# Mutating a nanobody against a bacterial ArsR family regulator

The surface this nanobody covers on its target, a bacterial ArsR family transcriptional regulator, takes in the N-terminus and its helix, a second helix with the loop that follows, and a stretch near the C-terminus. All structures and binding outcomes here come from computation rather than experiment.

Target sequence: MPGYDQLIAEHLRLTILRCLDDQPDYALNESLLLDLVERFGFAPSQDRLATQLAWLAEQGLIGLGGPAQCRVATLTRRGQDVAKGRAHAPGVKRPRPGETAWA

Starting nanobody: QVQLVESGGGLVQAGGSLRLSCAASGFIFNIPLMAWYRQAPGKQRELVAAIHVFGLTSYADFVKGRFTISRGNAKNTVYLQMNSLSVEDTAVYYCATKRYPRRLTYKDYWGQGTQVTVSS

A model of the two together, with the target as the first chain:
Amino acid sequence: MPGYDQLIAEHLRLTILRCLDDQPDYALNESLLLDLVERFGFAPSQDRLATQLAWLAEQGLIGLGGPAQCRVATLTRRGQDVAKGRAHAPGVKRPRPGETAWA
Amino acid sequence: QVQLVESGGGLVQAGGSLRLSCAASGFIFNIPLMAWYRQAPGKQRELVAAIHVFGLTSYADFVKGRFTISRGNAKNTVYLQMNSLSVEDTAVYYCATKRYPRRLTYKDYWGQGTQVTVSS
């Protein structure tokens, strides 16, 4: 299916940023992120999720720390701006007006 | 088994509108995105629009605000509202999805397609 996998990646990346933005401390470990993105209809493998987190970290949208088995993703200020639609990062789904609520 | 059934195609004059529907059934797994594709004669199939299960949308650049993808009240139906149609929009339109497994992607699901013909 042409373009479907790239589109999925863009939507999943935004979903990750929004899950982090919803946290009081803007942080979640990988296991909790996997469970949360499943509630939005995504079912990435653990390896695919780890690849997306590494990509987001390289773009400066999250910080990634902790041991390899229990990495913690923390939202950056720029990551929050992208999550809220105040900034654009190529490769992350840009919310349309009126799409800021997830539930 | 997942089945996808399109409807709503037909002949329309340039500048006109059509609304396509896609009914999905056989839901034994999560489907993160439902998508519309189109294929004109002699061209490759191309992505038109997609909608996430919770309402986020994506559009191809050639749509330019003319089309709107949405979900029905029953979340197993997806619509494509097509406005300001031109001859270049003439194609067979397909509803499609991919199973999004934790380990492998191994099956694409396509509807039968519905013909859209725009006359000048």

Numbering is sequential along each chain, not by an antibody scheme. Every mutation is made in the nanobody, on the baseline: the best design so far.

## Lysine 98 to glutamate, tyrosine 100 to leucine

In CDR3, Lys98 forms a salt bridge with target Asp5 and touches Met1 and Tyr4, while Tyr100 lies against target Ile8, Ala43 and Arg48. What happens with glutamate and leucine in their places?

Predicted binding is far weaker, and no reliable pose emerges. Glutamate may repel Asp5, though either mutation could contribute.

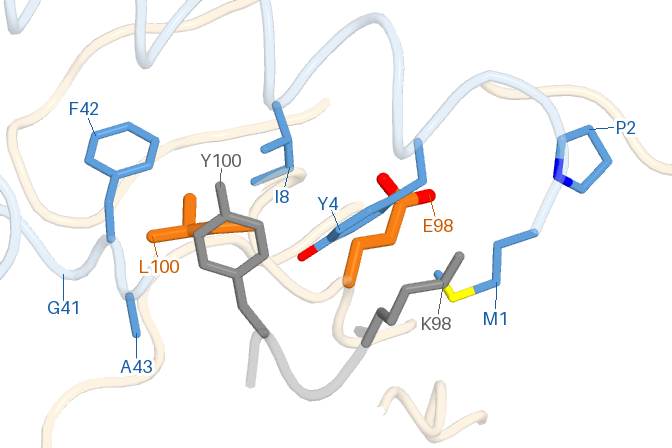
Lysine 98 to glutamate and tyrosine 100 to leucine, overlaid on the baseline pose near target Met1, Tyr4 and Ile8 (old side chains gray, new orange, target blue). In every panel, a dashed line is a polar contact in that particular model; the text counts only contacts that most of the models share.

## Proline 32 to valine

Pro32 in CDR1 rests on target Ile8 and Phe42. How does valine compare?

The design is predicted to bind worse, and its placement is uncertain. Both residues are nonpolar, so proline's constraint on the loop may matter.

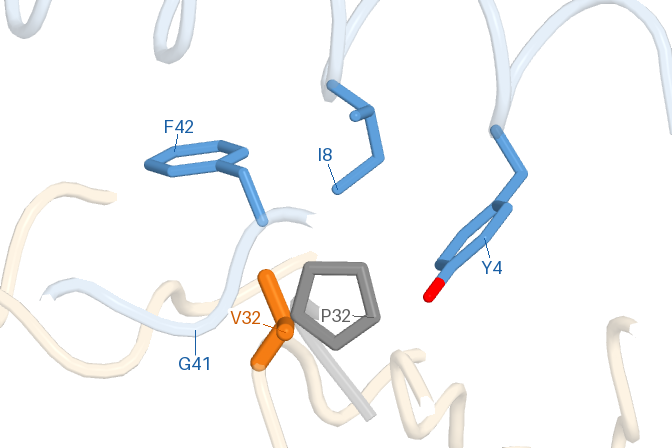
Proline 32 to valine, beside target Ile8 and Phe42.

## Arginine 103 to histidine

Arg103 in CDR3 only grazes target Ser45. What does histidine change?

Predicted binding is about the same, and the baseline stays. Histidine makes no lasting contact, suggesting a peripheral position.

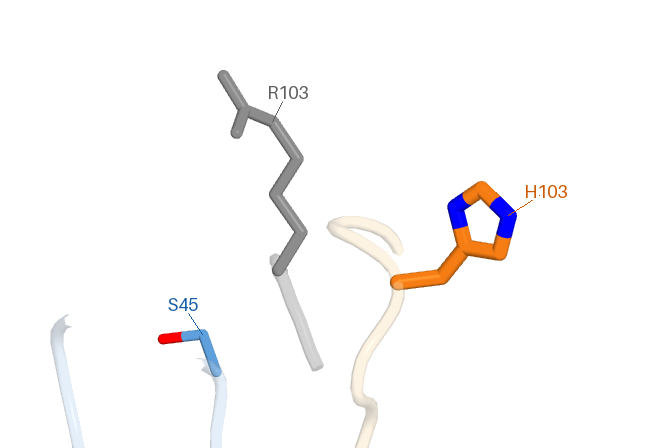
Arginine 103 to histidine, near target Ser45.

## Arginine 102 to isoleucine

Its neighbor Arg102 forms a salt bridge with target Glu38. What if it becomes isoleucine?

This design is predicted to bind far worse and cannot be placed confidently. Losing the charge pair is the likely cause.

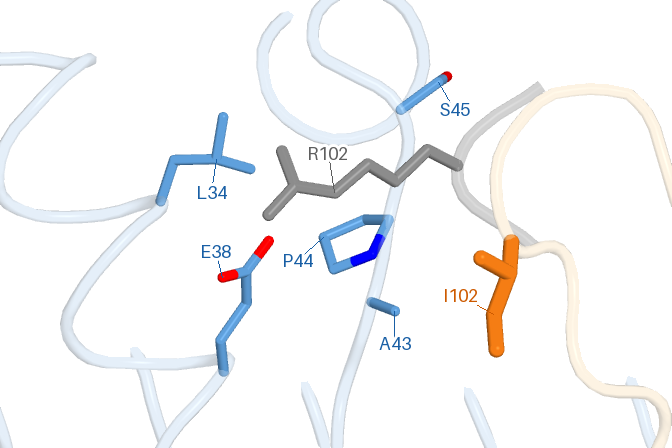
Arginine 102 to isoleucine, overlaid on the baseline pose near target Leu34 and Glu38.

## Alanine 50 to isoleucine, arginine 102 to leucine

Ala50 in CDR2 brushes target Leu7. What follows if it grows to isoleucine while Arg102, the partner of target Glu38, becomes leucine?

Predicted binding is much weaker, with no dependable pose. The missing salt bridge could again suffice, leaving the effect of Ile50 unknown.

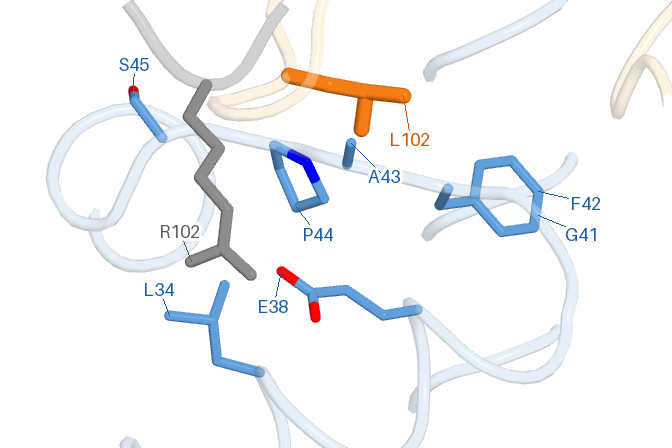
Arginine 102 to leucine, overlaid on the baseline pose near target Leu34 and Glu38.

## Threonine 57 to isoleucine, threonine 97 to isoleucine

Thr57 in CDR2 hydrogen-bonds to target Arg96 and Glu99, and through its backbone to Lys93 and Glu99. Thr97 in CDR3 skims target Met1 and Tyr4. How do two isoleucines fare?

The design is predicted to bind far worse, its contacts unresolved. Loss of the Thr57 hydroxyl is a plausible cause, but neither mutation is tested alone.

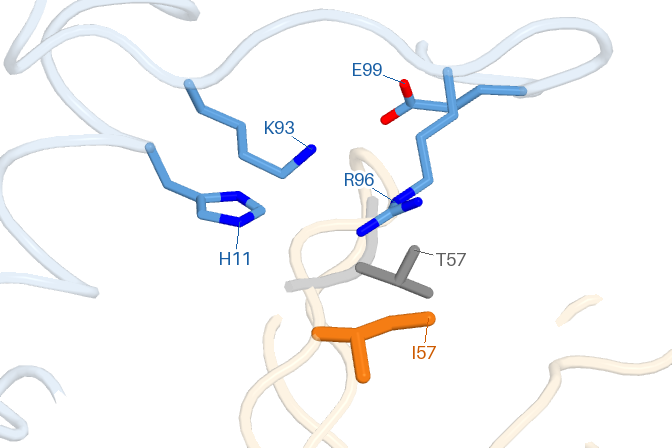
Threonine 57 to isoleucine, near target Lys93, Arg96 and Glu99.

## Lysine 98 to methionine

Lys98 lies along target Met1 and Tyr4 and pairs with Asp5. What does methionine, similarly long but uncharged, do here?

Predicted binding is far weaker, and the pose is uncertain. Methionine could supply similar packing, so the positive charge appears to be what counts.

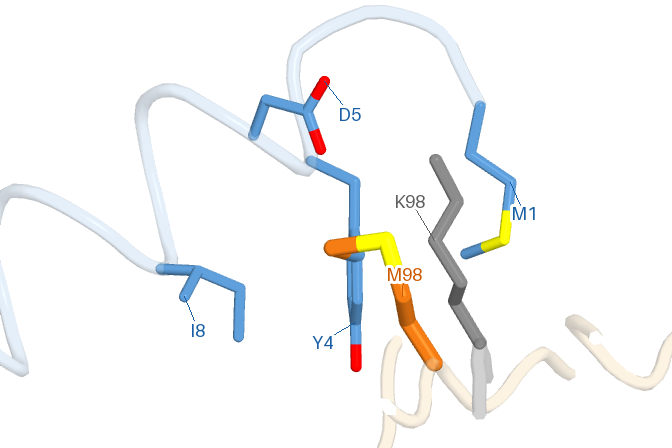
Lysine 98 to methionine, beside target Met1, Tyr4 and Asp5.

## Lysine 98 to tyrosine, arginine 103 to histidine

Suppose tyrosine replaces Lys98 against target Met1, Tyr4 and Asp5, and histidine replaces Arg103 near target Ser45. What then?

The nanobody is predicted to bind much worse, without a trustworthy pose. Since His103 alone changes little, losing Lys98 is probably responsible.

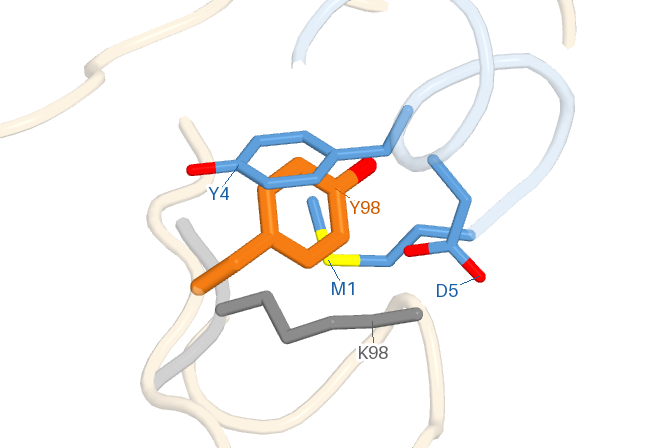
Lysine 98 to tyrosine, overlaid on the baseline pose near target Met1, Tyr4 and Asp5.

## Asparagine 30 to glutamate

Asn30 in CDR1 lightly touches target Glu38 and Gly41. How is glutamate received?

Predicted binding is weaker, and the new contacts are unclear. Repulsion from Glu38 is one possible explanation.

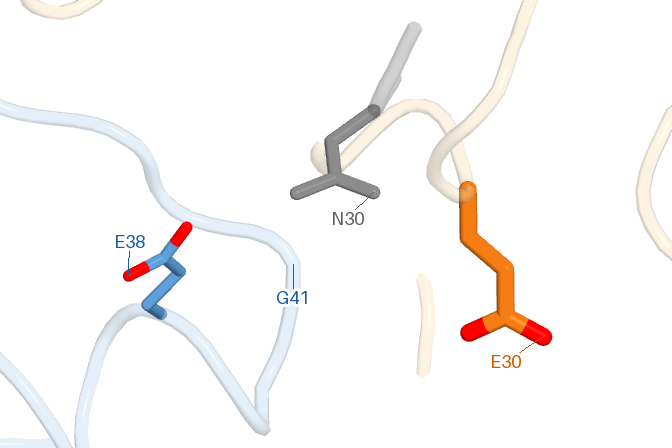
Asparagine 30 to glutamate, near target Glu38 and Gly41.

## Serine 58 to proline, proline 101 to glutamate

Ser58 in CDR2 touches target Leu7 and hydrogen-bonds to His11; Pro101 in CDR3 grazes target Ala43. What comes of proline at 58 and glutamate at 101?

The design is predicted to bind far worse and finds no convincing pose. Proline lacks serine's hydroxyl, and either mutation could distort the backbone.

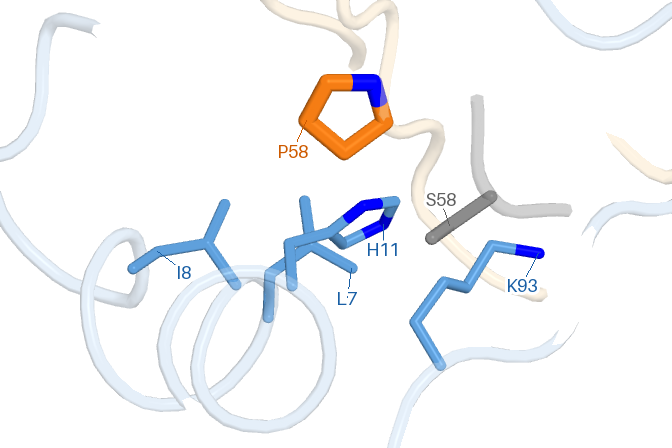
Serine 58 to proline, beside target Leu7 and His11.

## Tyrosine 100 to phenylalanine

Tyr100 meets target Ile8, Ala43 and Arg48. What happens with phenylalanine, the same ring without the hydroxyl?

Predicted binding is weaker, with the placement in doubt. The hydroxyl may help an aromatic ring suit this partly polar spot, though the contacts do not establish that.

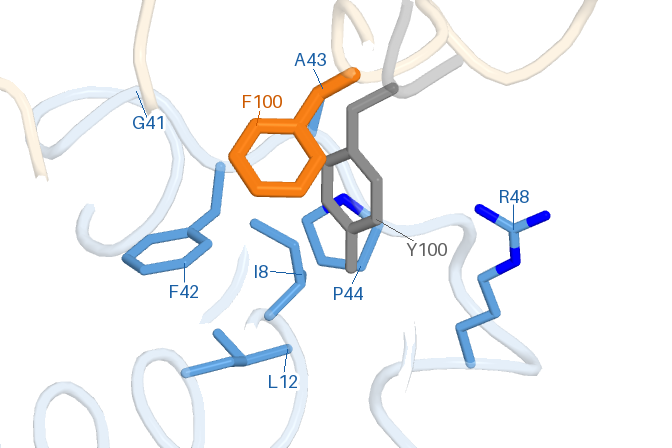
Tyrosine 100 to phenylalanine, among target Ile8, Ala43 and Arg48.

## Threonine 97 to valine, aspartate 108 to lysine

In CDR3, Thr97 skims target Met1 and Tyr4, and Asp108 rests against Met1. How do valine and lysine compare?

Together they make predicted binding far weaker, leaving no reliable pose. A positive charge may be unwelcome near the target's N-terminus, or the threonine hydroxyl may matter.

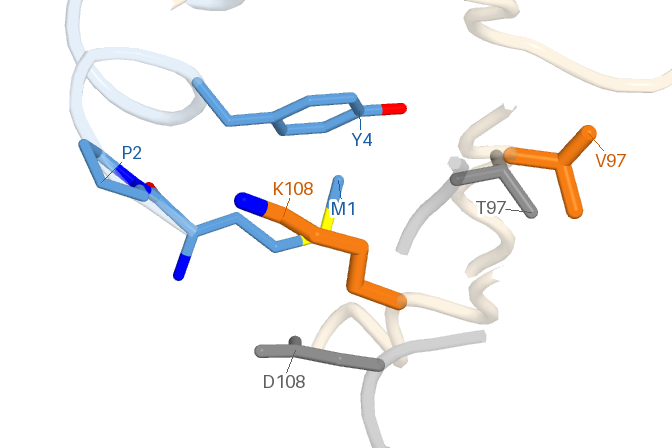
Threonine 97 to valine and aspartate 108 to lysine, overlaid on the baseline pose near target Met1, Pro2 and Tyr4.

## Alanine 50 to leucine, serine 58 to alanine

Ala50 and Ser58 both border target Leu7, and the serine bonds to target His11. What if they become leucine and alanine?

This design is predicted to bind much worse, and its interface is unresolved. Crowding at 50, a lost hydrogen bond at 58, or both could explain it.

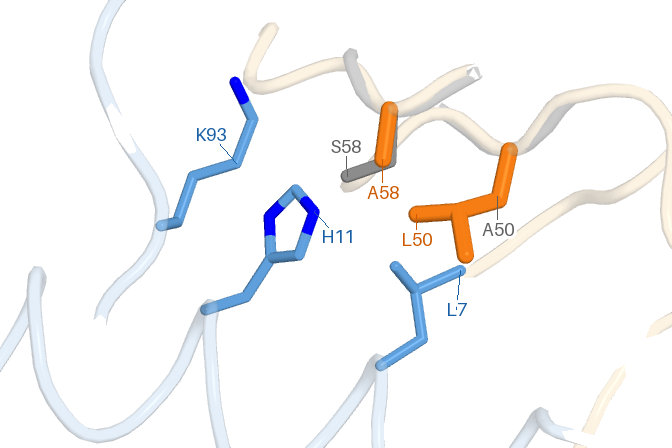
Alanine 50 to leucine and serine 58 to alanine, overlaid on the baseline pose near target Leu7 and His11.

## Phenylalanine 54 to leucine, aspartate 108 to glutamate

Phe54 in CDR2 lies against target Arg39 and Phe40, and Asp108 against target Met1. What do a smaller leucine and a longer glutamate bring?

The design is predicted to bind better and becomes the baseline. Leu54 touches target Phe40 and Trp102, while Glu108 stays on Met1. Each keeps its chemical character and may fit more comfortably, but their contributions cannot be separated.

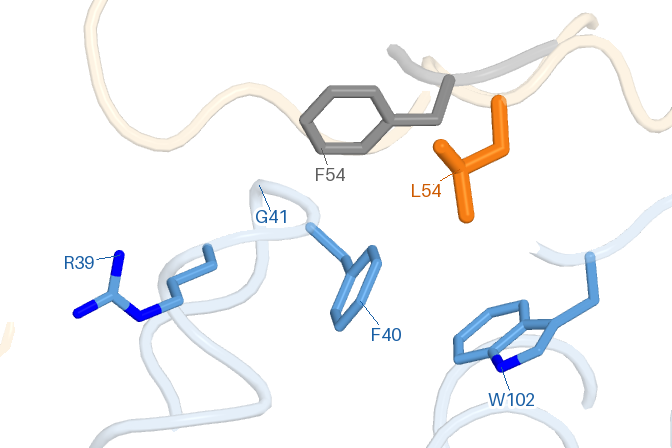
Phenylalanine 54 to leucine, near target Arg39, Phe40 and Trp102.

## Serine 58 to aspartate

In this baseline, Ser58 touches target Leu7 without the hydrogen bond to His11. How does aspartate fare?

Predicted binding is stronger, and the mutation is carried forward. Asp58 keeps the Leu7 contact, hydrogen-bonds to His11 and forms a salt bridge with target Lys93, although Leu54 loses target Trp102. The carboxylate probably satisfies both polar partners, as proline and alanine cannot.

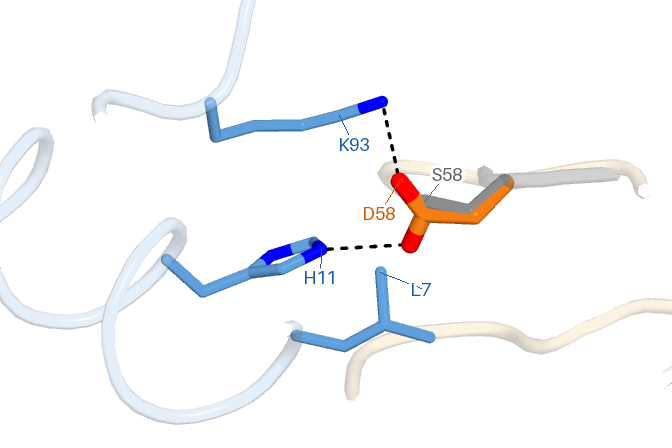
Serine 58 to aspartate, among target Leu7, His11 and Lys93.

## Tyrosine 100 to leucine

Tyr100 now touches target Tyr4 and Arg48 and hydrogen-bonds to Asp5. What does leucine do on its own?

Predicted binding is essentially unchanged, so the baseline keeps tyrosine. Leu100 only brushes target Ile8, Ala43 and Pro44, while Leu54 regains target Trp102. The contacts do not explain why leucine is tolerated when phenylalanine, on an earlier baseline, is not.

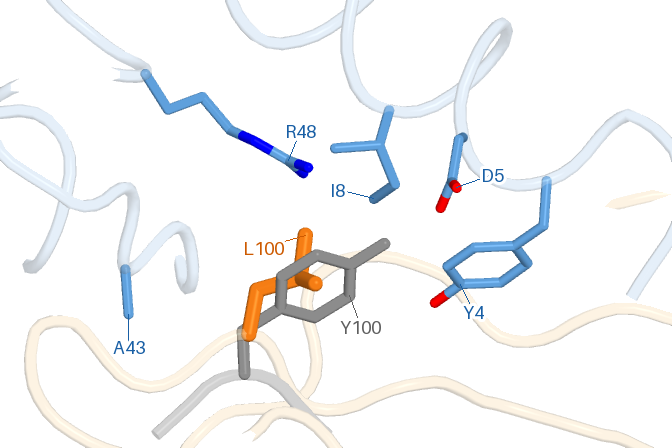
Tyrosine 100 to leucine, near target Tyr4, Asp5 and Arg48.

## Leucine 33 to phenylalanine

Leu33 in CDR1 nestles among target Tyr4, Leu7, Ile8 and His11, with a backbone hydrogen bond to Tyr4. What does the larger phenylalanine do?

The design is predicted to bind far worse. Phe33 keeps the same partners, but nanobody Ala35 loses contact with Tyr4. The ring may be too bulky, wedging the surfaces apart.

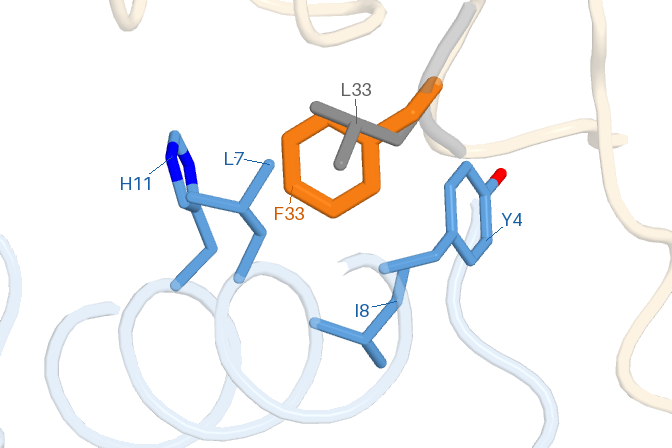
Leucine 33 to phenylalanine, among target Tyr4, Leu7, Ile8 and His11.

## Asparagine 30 to arginine, leucine 104 to glycine

Asn30 now just grazes target Gly41, and Leu104 in CDR3 has no consistent target contact. What follows from arginine and glycine?

Predicted binding is stronger, and both mutations join the baseline. Arg30 hydrogen-bonds to the backbone of target Arg39, Gly104 makes no lasting contact, and nanobody His52 loses its bond to the backbone of target Phe40. Arginine's reach and charge may suit a site where glutamate fares poorly, but glycine could also help by relaxing CDR3.

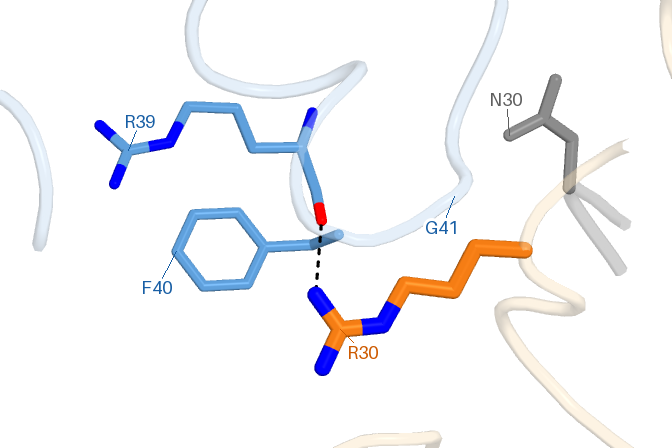
Asparagine 30 to arginine, near target Arg39, Phe40 and Gly41.

## The resulting nanobody

That design is the best overall and is predicted to bind far better than the start. It carries asparagine 30 to arginine, phenylalanine 54 to leucine, serine 58 to aspartate, leucine 104 to glycine and aspartate 108 to glutamate.

Final sequence: QVQLVESGGGLVQAGGSLRLSCAASGFIFRIPLMAWYRQAPGKQRELVAAIHVLGLTDYADFVKGRFTISRGNAKNTVYLQMNSLSVEDTAVYYCATKRYPRRGTYKEYWGQGTQVTVSS

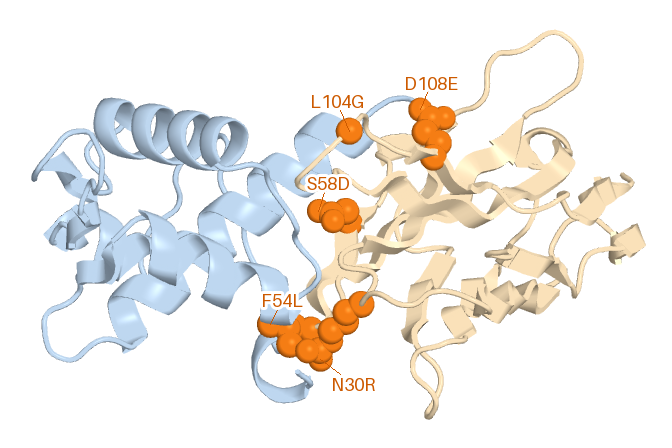
The final complex, with the target pale blue, the nanobody pale orange and the mutated side chains as orange spheres.

## What this target wants from a binder

The predictions favor a snug nonpolar patch on the target's N-terminal helix, with the binder's Pro32 and Leu33 against it and framework Tyr37 and Trp110 covering target Met1. Around that patch they favor complementary charges: Lys98 for target Asp5, Arg102 for target Glu38 and Asp58 for target Lys93, with Thr57 supplying hydrogen bonds to the C-terminal stretch.

Arg30, Leu54, Gly104 and Glu108 are favored too, though only as tested in pairs. Position 103 tolerates histidine, and position 100 tolerates leucine in at least one setting.

The predictions argue against removing the positive charge at 98 or 102, and against phenylalanine at 33 or 100, valine at 32 and glutamate at 30. Paired mutations suggest, less firmly, avoiding bulk at 50, nonpolar replacements at 57, 58 and 97, and a positive charge at 108.